# Minibinder variants against an SMI1 / KNR4 family protein

The starting design, a 92-residue minibinder, lay with two helices against its target, an SMI1 / KNR4 family (SUKH-1) protein from Oceanospirillales. All structures and binding outcomes here came from computational prediction, and none was measured.

Target sequence: MNKEFREYLELHINELYSLEGKSFKTRIFSSLEKAIPDSTLEITEVFTSDELEQVWKNFDSHTSELGIAPIAEFYGNMVLCLGHERNNFGKVYYFDFDFGCIGLCDSLSEFSAHVQEG

Starting design: MTDKEMKEAIERFVKNFGINLRVFAATRAVKKGGPITEEELRELADRNAKRSAKGIIEAYGLEPGSDDVKLLLSLMSEAEEIVFNEVVKEMN

Co-folded model of the target and the binder:
Amino acid sequence: MNKEFREYLELHINELYSLEGKSFKTRIFSSLEKAIPDSTLEITEVFTSDELEQVWKNFDSHTSELGIAPIAEFYGNMVLCLGHERNNFGKVYYFDFDFGCIGLCDSLSEFSAHVQEG
Amino acid sequence: MTDKEMKEAIERFVKNFGINLRVFAATRAVKKGGPITEEELRELADRNAKRSAKGIIEAYGLEPGSDDVKLLLSLMSEAEEIVFNEVVKEMN
Repeated sequence: MNKEFREYLELHINELYSLEGKSFKTRIFSSLEKAIPDSTLEITEVFTSDELEQVWKNFDSHTSELGIAPIAEFYGNMVLCLGHERNNFGKVYYFDFDFGCIGLCDSLSEFSAHVQEG
Repeated sequence: MTDKEMKEAIERFVKNFGINLRVFAATRAVKKGGPITEEELRELADRNAKRSAKGIIEAYGLEPGSDDVKLLLSLMSEAEEIVFNEVVKEMN
């Protein structure tokens, strides 16, 4: 992962951690509601800086072509991802191995605002 | 739901499910600092198979209790056990 993306994560890490344990209805993101069978998701874990490199390696064969990187987990390898390439930098995605990659919104701050508002 | 569609749905489930279990095991071990247990893997496997079945039922508009749903659930249960056992074998 490049230096610019790592710096971006460092700037937003506290906002990420504030989301841990939060639940939200998938309908707050229409793209997500249409794509997956779940009506509610819980952010069970935000990956720590010590974990990220290995987590990225574990997902790399499936997420690298998409230009996304996992940053937090819903249960069961359903992951919240950020875009880290020029064309999608900072955009927020849902990813899982059954239903694929689904764009949620344009920034982590936007994602956080939607989740906090409920 | 046609026989071909059912076969393709099961094949896709088997492929994706195997990947999901292996990545989950590797990722959970990072957090735990050591290998996950067979029980933890079973919990994911059961939840993921149920979730995948729900997705297929909804995508094809299948009626609860129909013969198609009964067949789908039976085939997915068999596939779940086969793939789960292969992943457990790899962990050992």

On binder helix 1, I19, V23 and T27 covered a largely aromatic patch formed by target F47, F59, H62 and F97. Binder N16 and N20 hydrogen-bonded to target loops, and K31 paired with target E45 and E51. Helix 2 faced acidic ground, where binder R51 formed salt bridges with target D38 and D96, and binder N48 and S52 hydrogen-bonded to target D98.

## 1. F24Y+A26P

The F24Y+A26P variant was predicted to bind more tightly than the starting design. Binder F24 had rested on target G76 and N77. Tyrosine, with its added hydroxyl, hydrogen-bonded to the backbone of target N77 and M78 and reached F59, E73, V79 and F97. At binder position 26, proline replaced a backbone hydrogen bond to target N58 with packing. Either mutation could have helped, and both were carried forward.

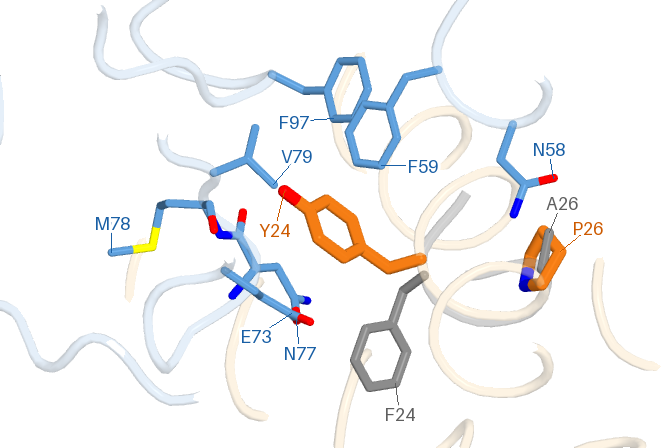
F24Y+A26P near target N58, F59, N77 and M78, with old side chains gray, new ones orange and target residues blue. Dashes in these pictures mark polar contacts in a single prediction; only those that persist from model to model count as bonds in the text.

## 2. R12F+V23A

With R12F+V23A, the binder likely ranked far below the best design so far. No reliable bound structure emerged. Binder R12 had made no consistent contact, whereas V23 had sat against target F59 and F97, so lost hydrophobic packing was the more plausible cause.

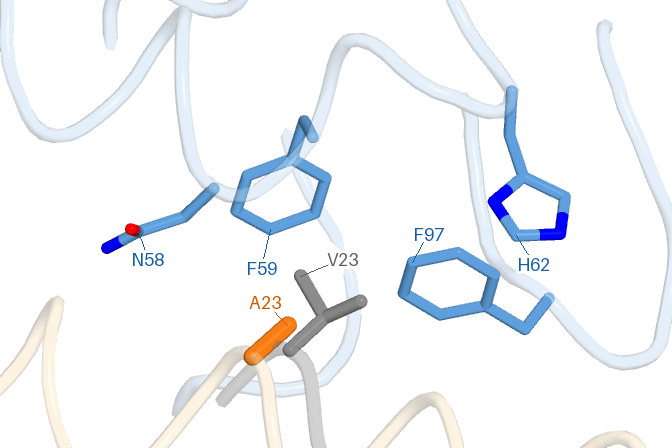
V23A with target N58, F59, H62 and F97.

## 3. P26L+T27H

Modeling suggested that P26L+T27H cost the binder much of its affinity. Binder L26 only grazed target N58. The small T27 had hydrogen-bonded to N58 while fitting against target F47, V55 and F59; histidine kept only F47, perhaps being too bulky for the site.

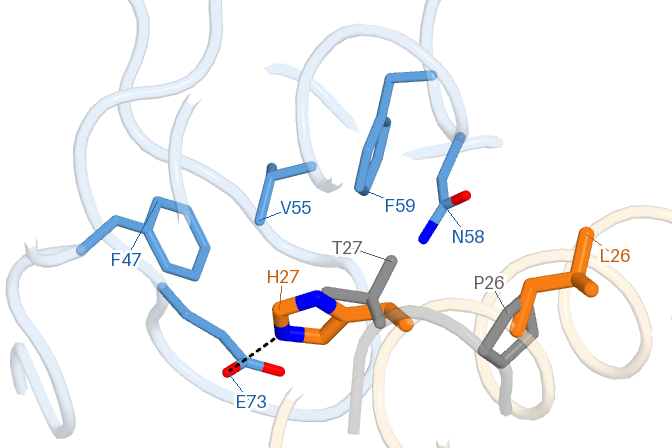
P26L+T27H with target F47, V55, N58 and F59.

## 4. N16S+V23F

N16S+V23F was expected to leave the binder far less able to bind. Binder position 16 traded its hydrogen bond to the target F97 backbone for one to D98. F23 added contacts with target N58 and H62, but binder T27 lost its hydrogen bond to N58, suggesting that the large ring disturbed its neighbor.

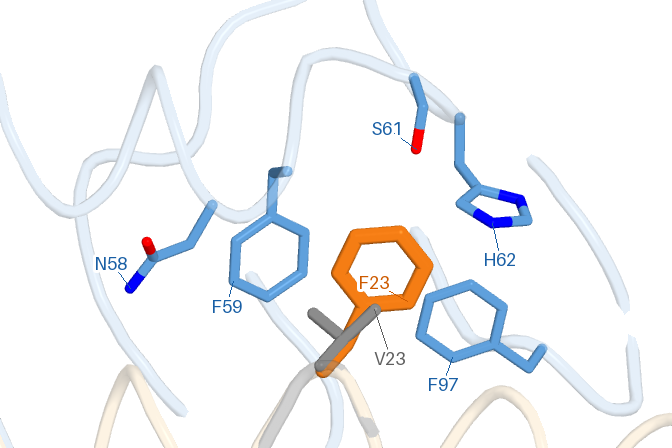
V23F with target N58, F59, H62 and F97.

## 5. P26N+K31H+R51Y

For binding, P26N+K31H+R51Y was predicted to be strongly detrimental. The model could not place the binder with confidence. Binder P26 had touched target N58, K31 had paired with target E45, and R51 with target D38, D96 and D98. Removing two positive charges opposite these acids offered a likely explanation.

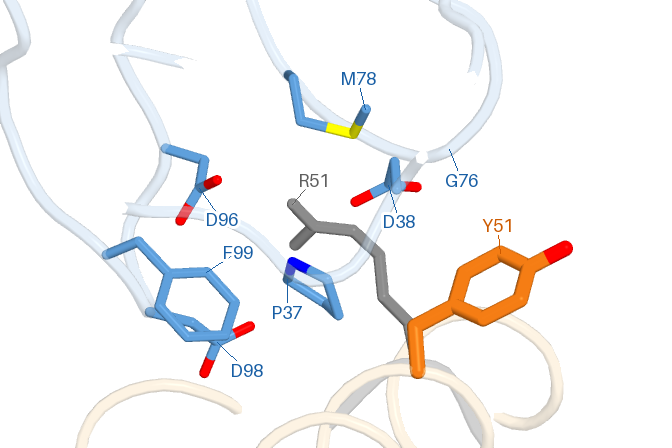
R51Y laid onto the earlier design's pose, with target D38, D96, D98 and F99.

## 6. V23I+R47E

The modeled V23I+R47E variant bound far less tightly than the best design so far. Binder I23 kept target F59 and F97 and added H62. Binder R47 had hydrogen-bonded to target Y75 and lain against G76, but glutamate only touched Y75, and it brought negative charge toward an acidic surface. Binder Y24 also lost its hydrogen bonds to the target backbone.

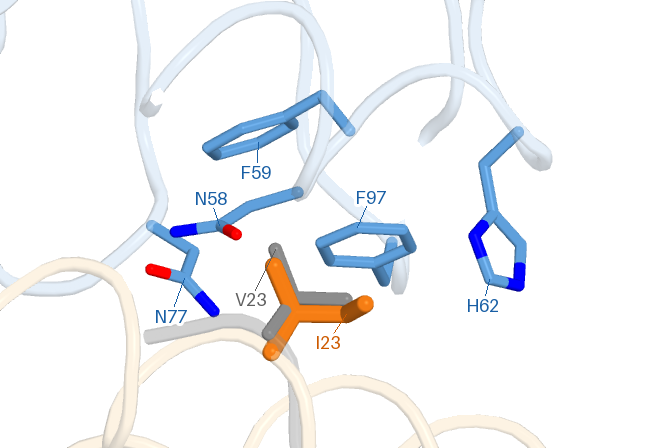
V23I with target F59, H62 and F97.

## 7. V30A+N48I

With V30A+N48I, the binder's predicted binding fell below that of the best design so far. The shorter A30 kept target Q54 but lost E51. Binder I48 leaned on target N77 and could not replace asparagine's hydrogen bond to D98. Either loss could have mattered.

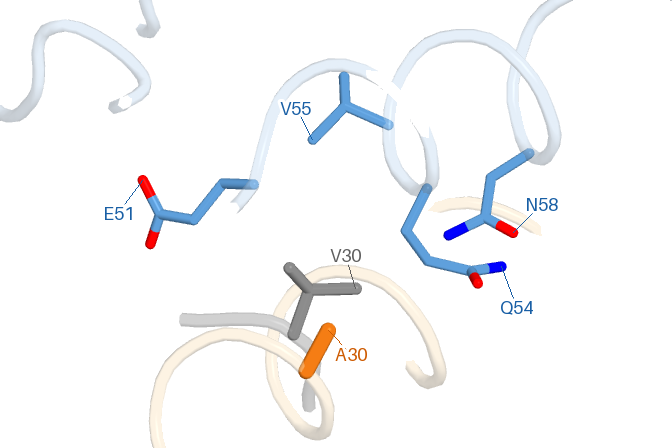
V30A with target E51, Q54, V55 and N58.

## 8. R12K+I19V+Y24L

Modeling suggested that, upon R12K+I19V+Y24L, the binder lost a great deal of affinity. Binder K12 brushed target D98, and V19 retained target H62 and F97. The main change was at binder position 24, where leucine, lacking both ring and hydroxyl, touched only target N77. That was the likeliest cause, though it was not isolated.

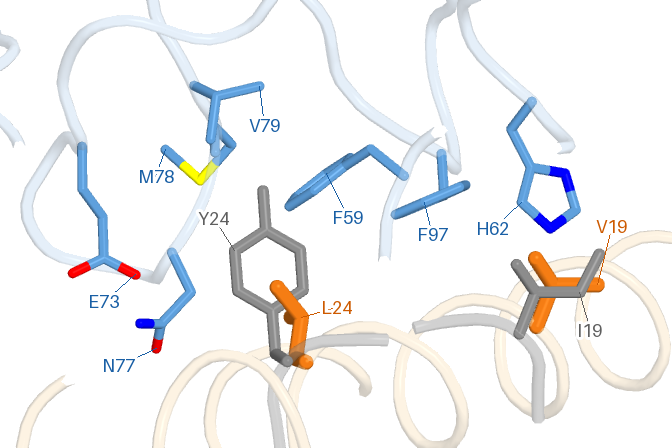
I19V+Y24L with target F59, H62, N77, M78 and F97.

## 9. K31V+R47F

K31V+R47F was predicted to leave the binder better able to bind. Binder V31 gave up the salt bridge to target E45 but packed against E45 and target F47. On helix 2, the new phenylalanine lost arginine's hydrogen bond to target Y75 while covering Y75, G76 and M78. Added nonpolar contact apparently outweighed the lost polar bonds, including those from binder Y24 to the target backbone. Both mutations were kept.

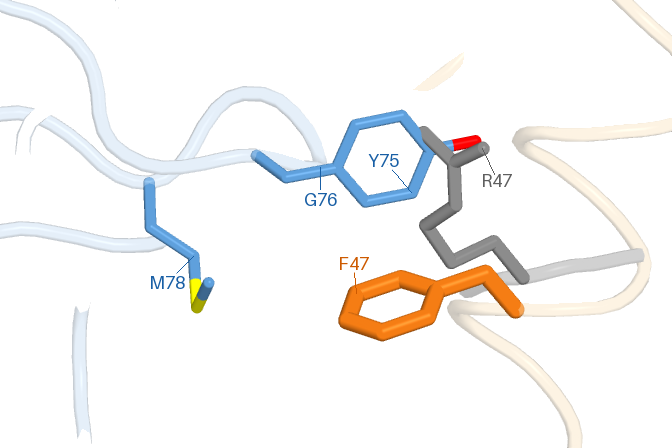
R47F with target Y75, G76 and M78.

## 10. V23I+E58D

For predicted binding, V23I+E58D was about neutral. Binder I23 added target H62 to valine's contacts, and binder position 58 only skimmed target P37 with either acid. Isoleucine therefore seemed tolerable, pointing to R47E as the trouble in variant 6. The pair was not adopted.

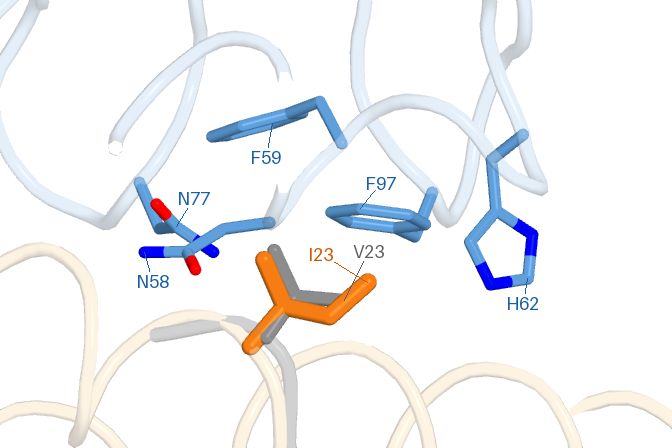
V23I with target N58, F59, H62 and F97.

## 11. R51K+S52H

The R51K+S52H variant was computed to bind less tightly than the best design so far. Binder K51 preserved the salt bridges to target D38 and D96 and the hydrogen bond to Y94. Binder H52 touched target D98 without serine's hydrogen bond. That loss may have been responsible, or lysine may have imitated arginine's broad charged group imperfectly.

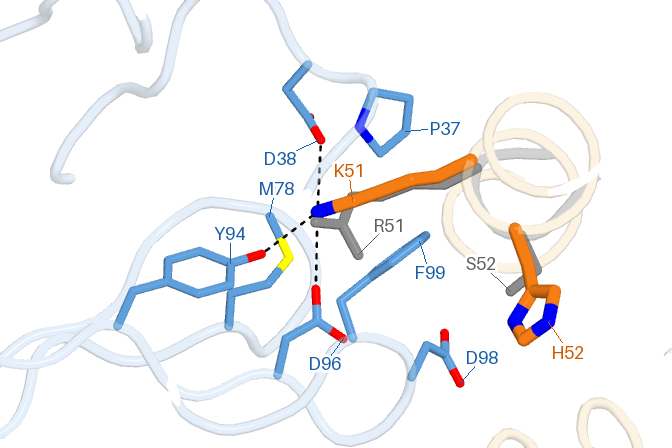
R51K+S52H with target D38, Y94, D96 and D98.

## 12. N16Y+R51Y

With N16Y+R51Y, the binder likely ranked far below the best design so far. Binder Y16 lost the hydrogen bond to the target F97 backbone and made only glancing contact. Y51 packed widely and hydrogen-bonded to target Y94 and D96, but formed no salt bridges. As in variant 5, the acidic cluster seemed to need a positive partner.

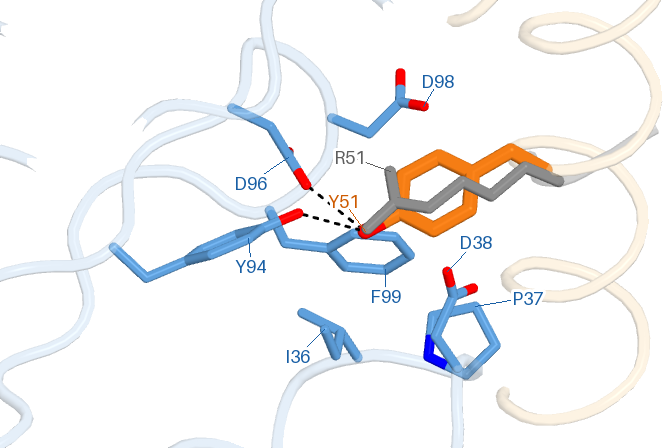
R51Y with target D38, Y94, D96, D98 and F99.

## 13. V23A+E43D

Modeling suggested a large loss of affinity upon V23A+E43D. Binder A23 kept target F97 but no longer reached N58 or F59, while binder position 43 stayed in marginal contact with target Y75. Together with variant 2, this implied that alanine underfilled the aromatic patch.

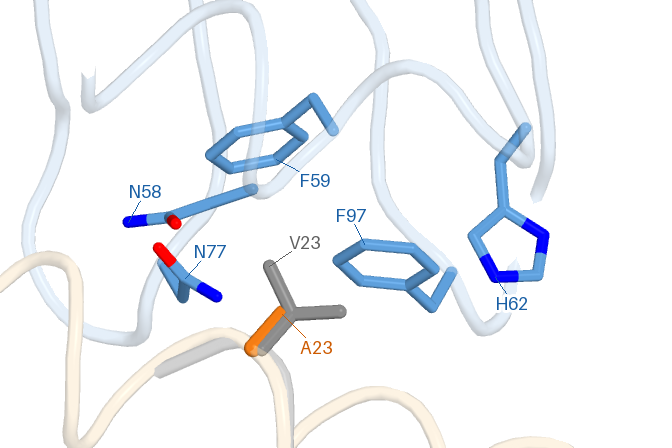
V23A with target N58, F59 and F97.

## 14. E43Q+E58D

E43Q+E58D was expected to leave the binder about as able to bind as before. Binder positions 43 and 58 grazed target Y75 and P37, respectively, both before and after, so these conservative changes probably had little to act on. Neither was retained.

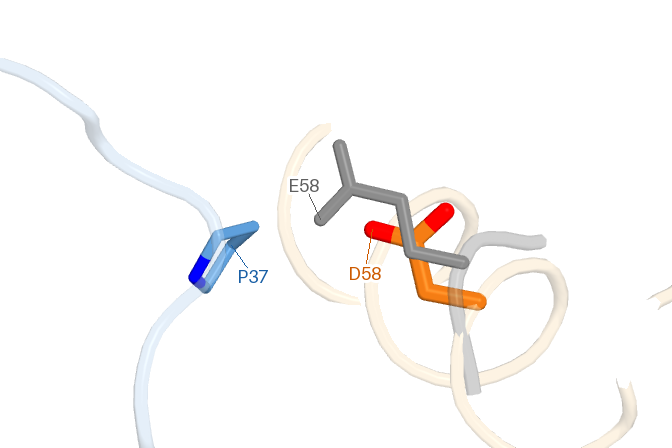
E58D with target P37.

## 15. I19Y+N20F+E58V

For binding, I19Y+N20F+E58V was predicted to be detrimental. Binder Y19 met the same target residues as isoleucine, H62 and F97, and V58 lost the faint contact with target P37. Binder F20 lay against target N77 and F97 but could not hydrogen-bond to N77 as asparagine had, a plausible source of the loss.

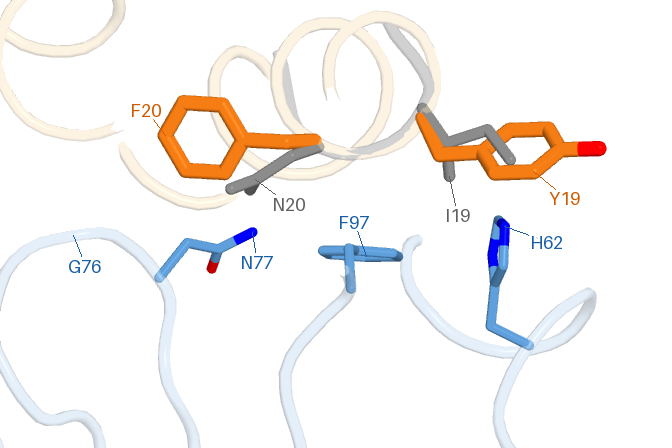
I19Y+N20F with target H62, N77 and F97.

## 16. N20P+E43Q

The modeled N20P+E43Q variant bound far less tightly than the best design so far. Binder Q43 remained peripheral, near target Y75, and had been tolerated in variant 14, which implicated the proline. Binder P20 touched target N77 and F97 but lost the hydrogen bond to N77, and it may have distorted helix 1.

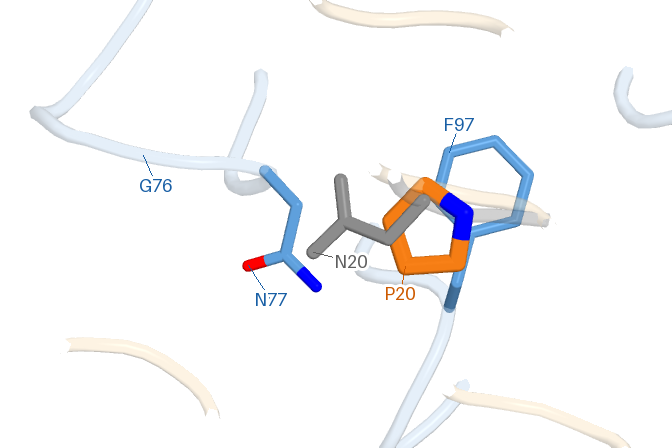
N20P with target G76, N77 and F97.

## 17. V23I+F47E

With V23I+F47E, the binder likely ranked below the best design so far. Binder I23 again added target H62. Binder E47 held on to target Y75 but lost the ring's contacts with G76 and M78. Since isoleucine had been tolerated in variant 10, glutamate again looked responsible.

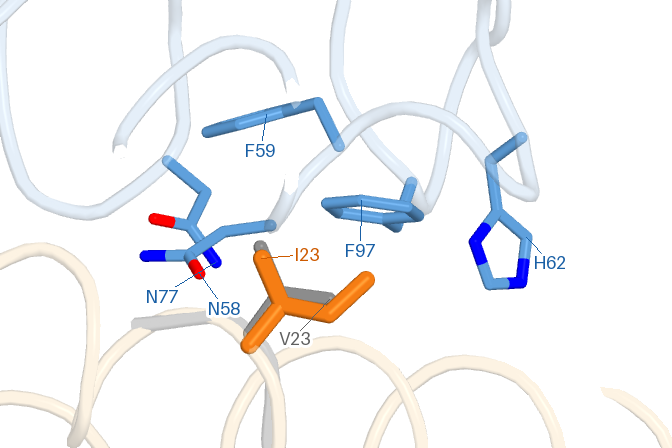
V23I with target N58, F59, H62 and F97.

## 18. F17L+R28Q+N48K

Modeling suggested that, upon F17L+R28Q+N48K, the binder gained affinity. Binder position 17 made no consistent target contact with either residue. R28 had only brushed target E45 and E73, whereas Q28 hydrogen-bonded to E73. Binder N48, by then in slight contact with target G76 and D98, became a lysine that formed a salt bridge with D98 and a hydrogen bond to the G76 backbone. A long, positive side chain plausibly suited this site, although the three effects were not separated. All three mutations were kept.

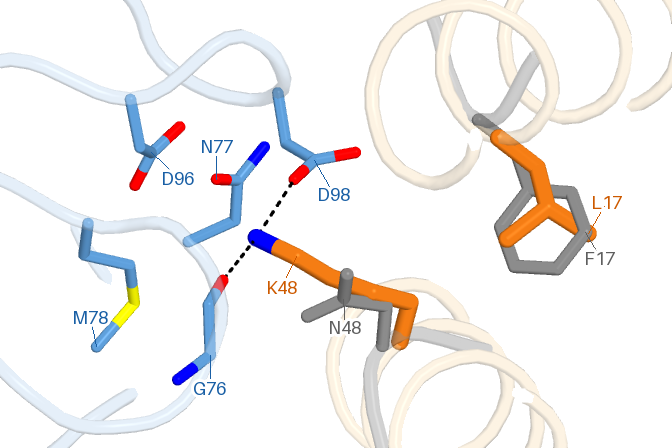
F17L+N48K with target G76, N77, D96 and D98.

## The final design and what the target favors

The best design overall carried F17L+F24Y+A26P+R28Q+K31V+R47F+N48K. It had a confidently modeled interface and was predicted to bind far better than the starting design.

Final design: MTDKEMKEAIERFVKNLGINLRVYAPTQAVVKGGPITEEELRELADFKAKRSAKGIIEAYGLEPGSDDVKLLLSLMSEAEEIVFNEVVKEMN

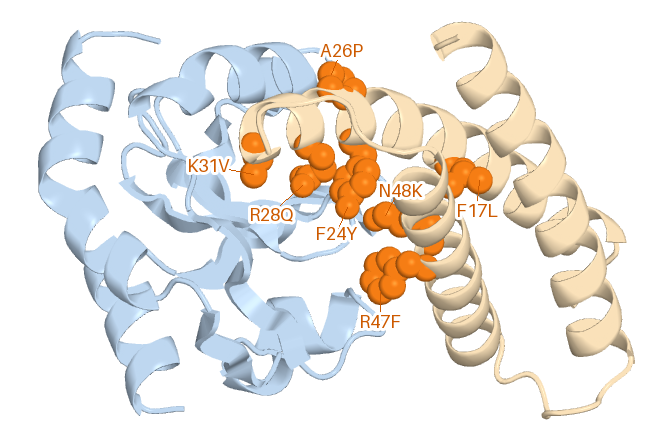
The whole final complex, with the target pale blue, the binder pale orange and side chains that differ from the start as orange spheres.

Because mutations always came in groups, preferences at single positions remained inferences. On binder helix 1, the predictions favored valine or isoleucine at 23 against target F59 and F97, flanked by I19 and a small T27 that hydrogen-bonded to target N58. They also favored asparagines at binder 16 and 20 for bonding to the target's F97 backbone and N77, and glutamine at 28 for target E73. Binder Y24, P26, V30 and V31 supplied further packing, although Y24 finally touched only target N77.

On binder helix 2, the predictions favored phenylalanine at 47 over target Y75 and G76, and positive K48 and R51 facing target D38, D96 and D98. Binder positions 43 and 58 appeared to matter little. The changes to avoid, by the same predictions, were alanine or phenylalanine at binder 23, proline or phenylalanine at 20, leucine at 24, histidine at 27, glutamate at 47, and removal of the positive charge at 51.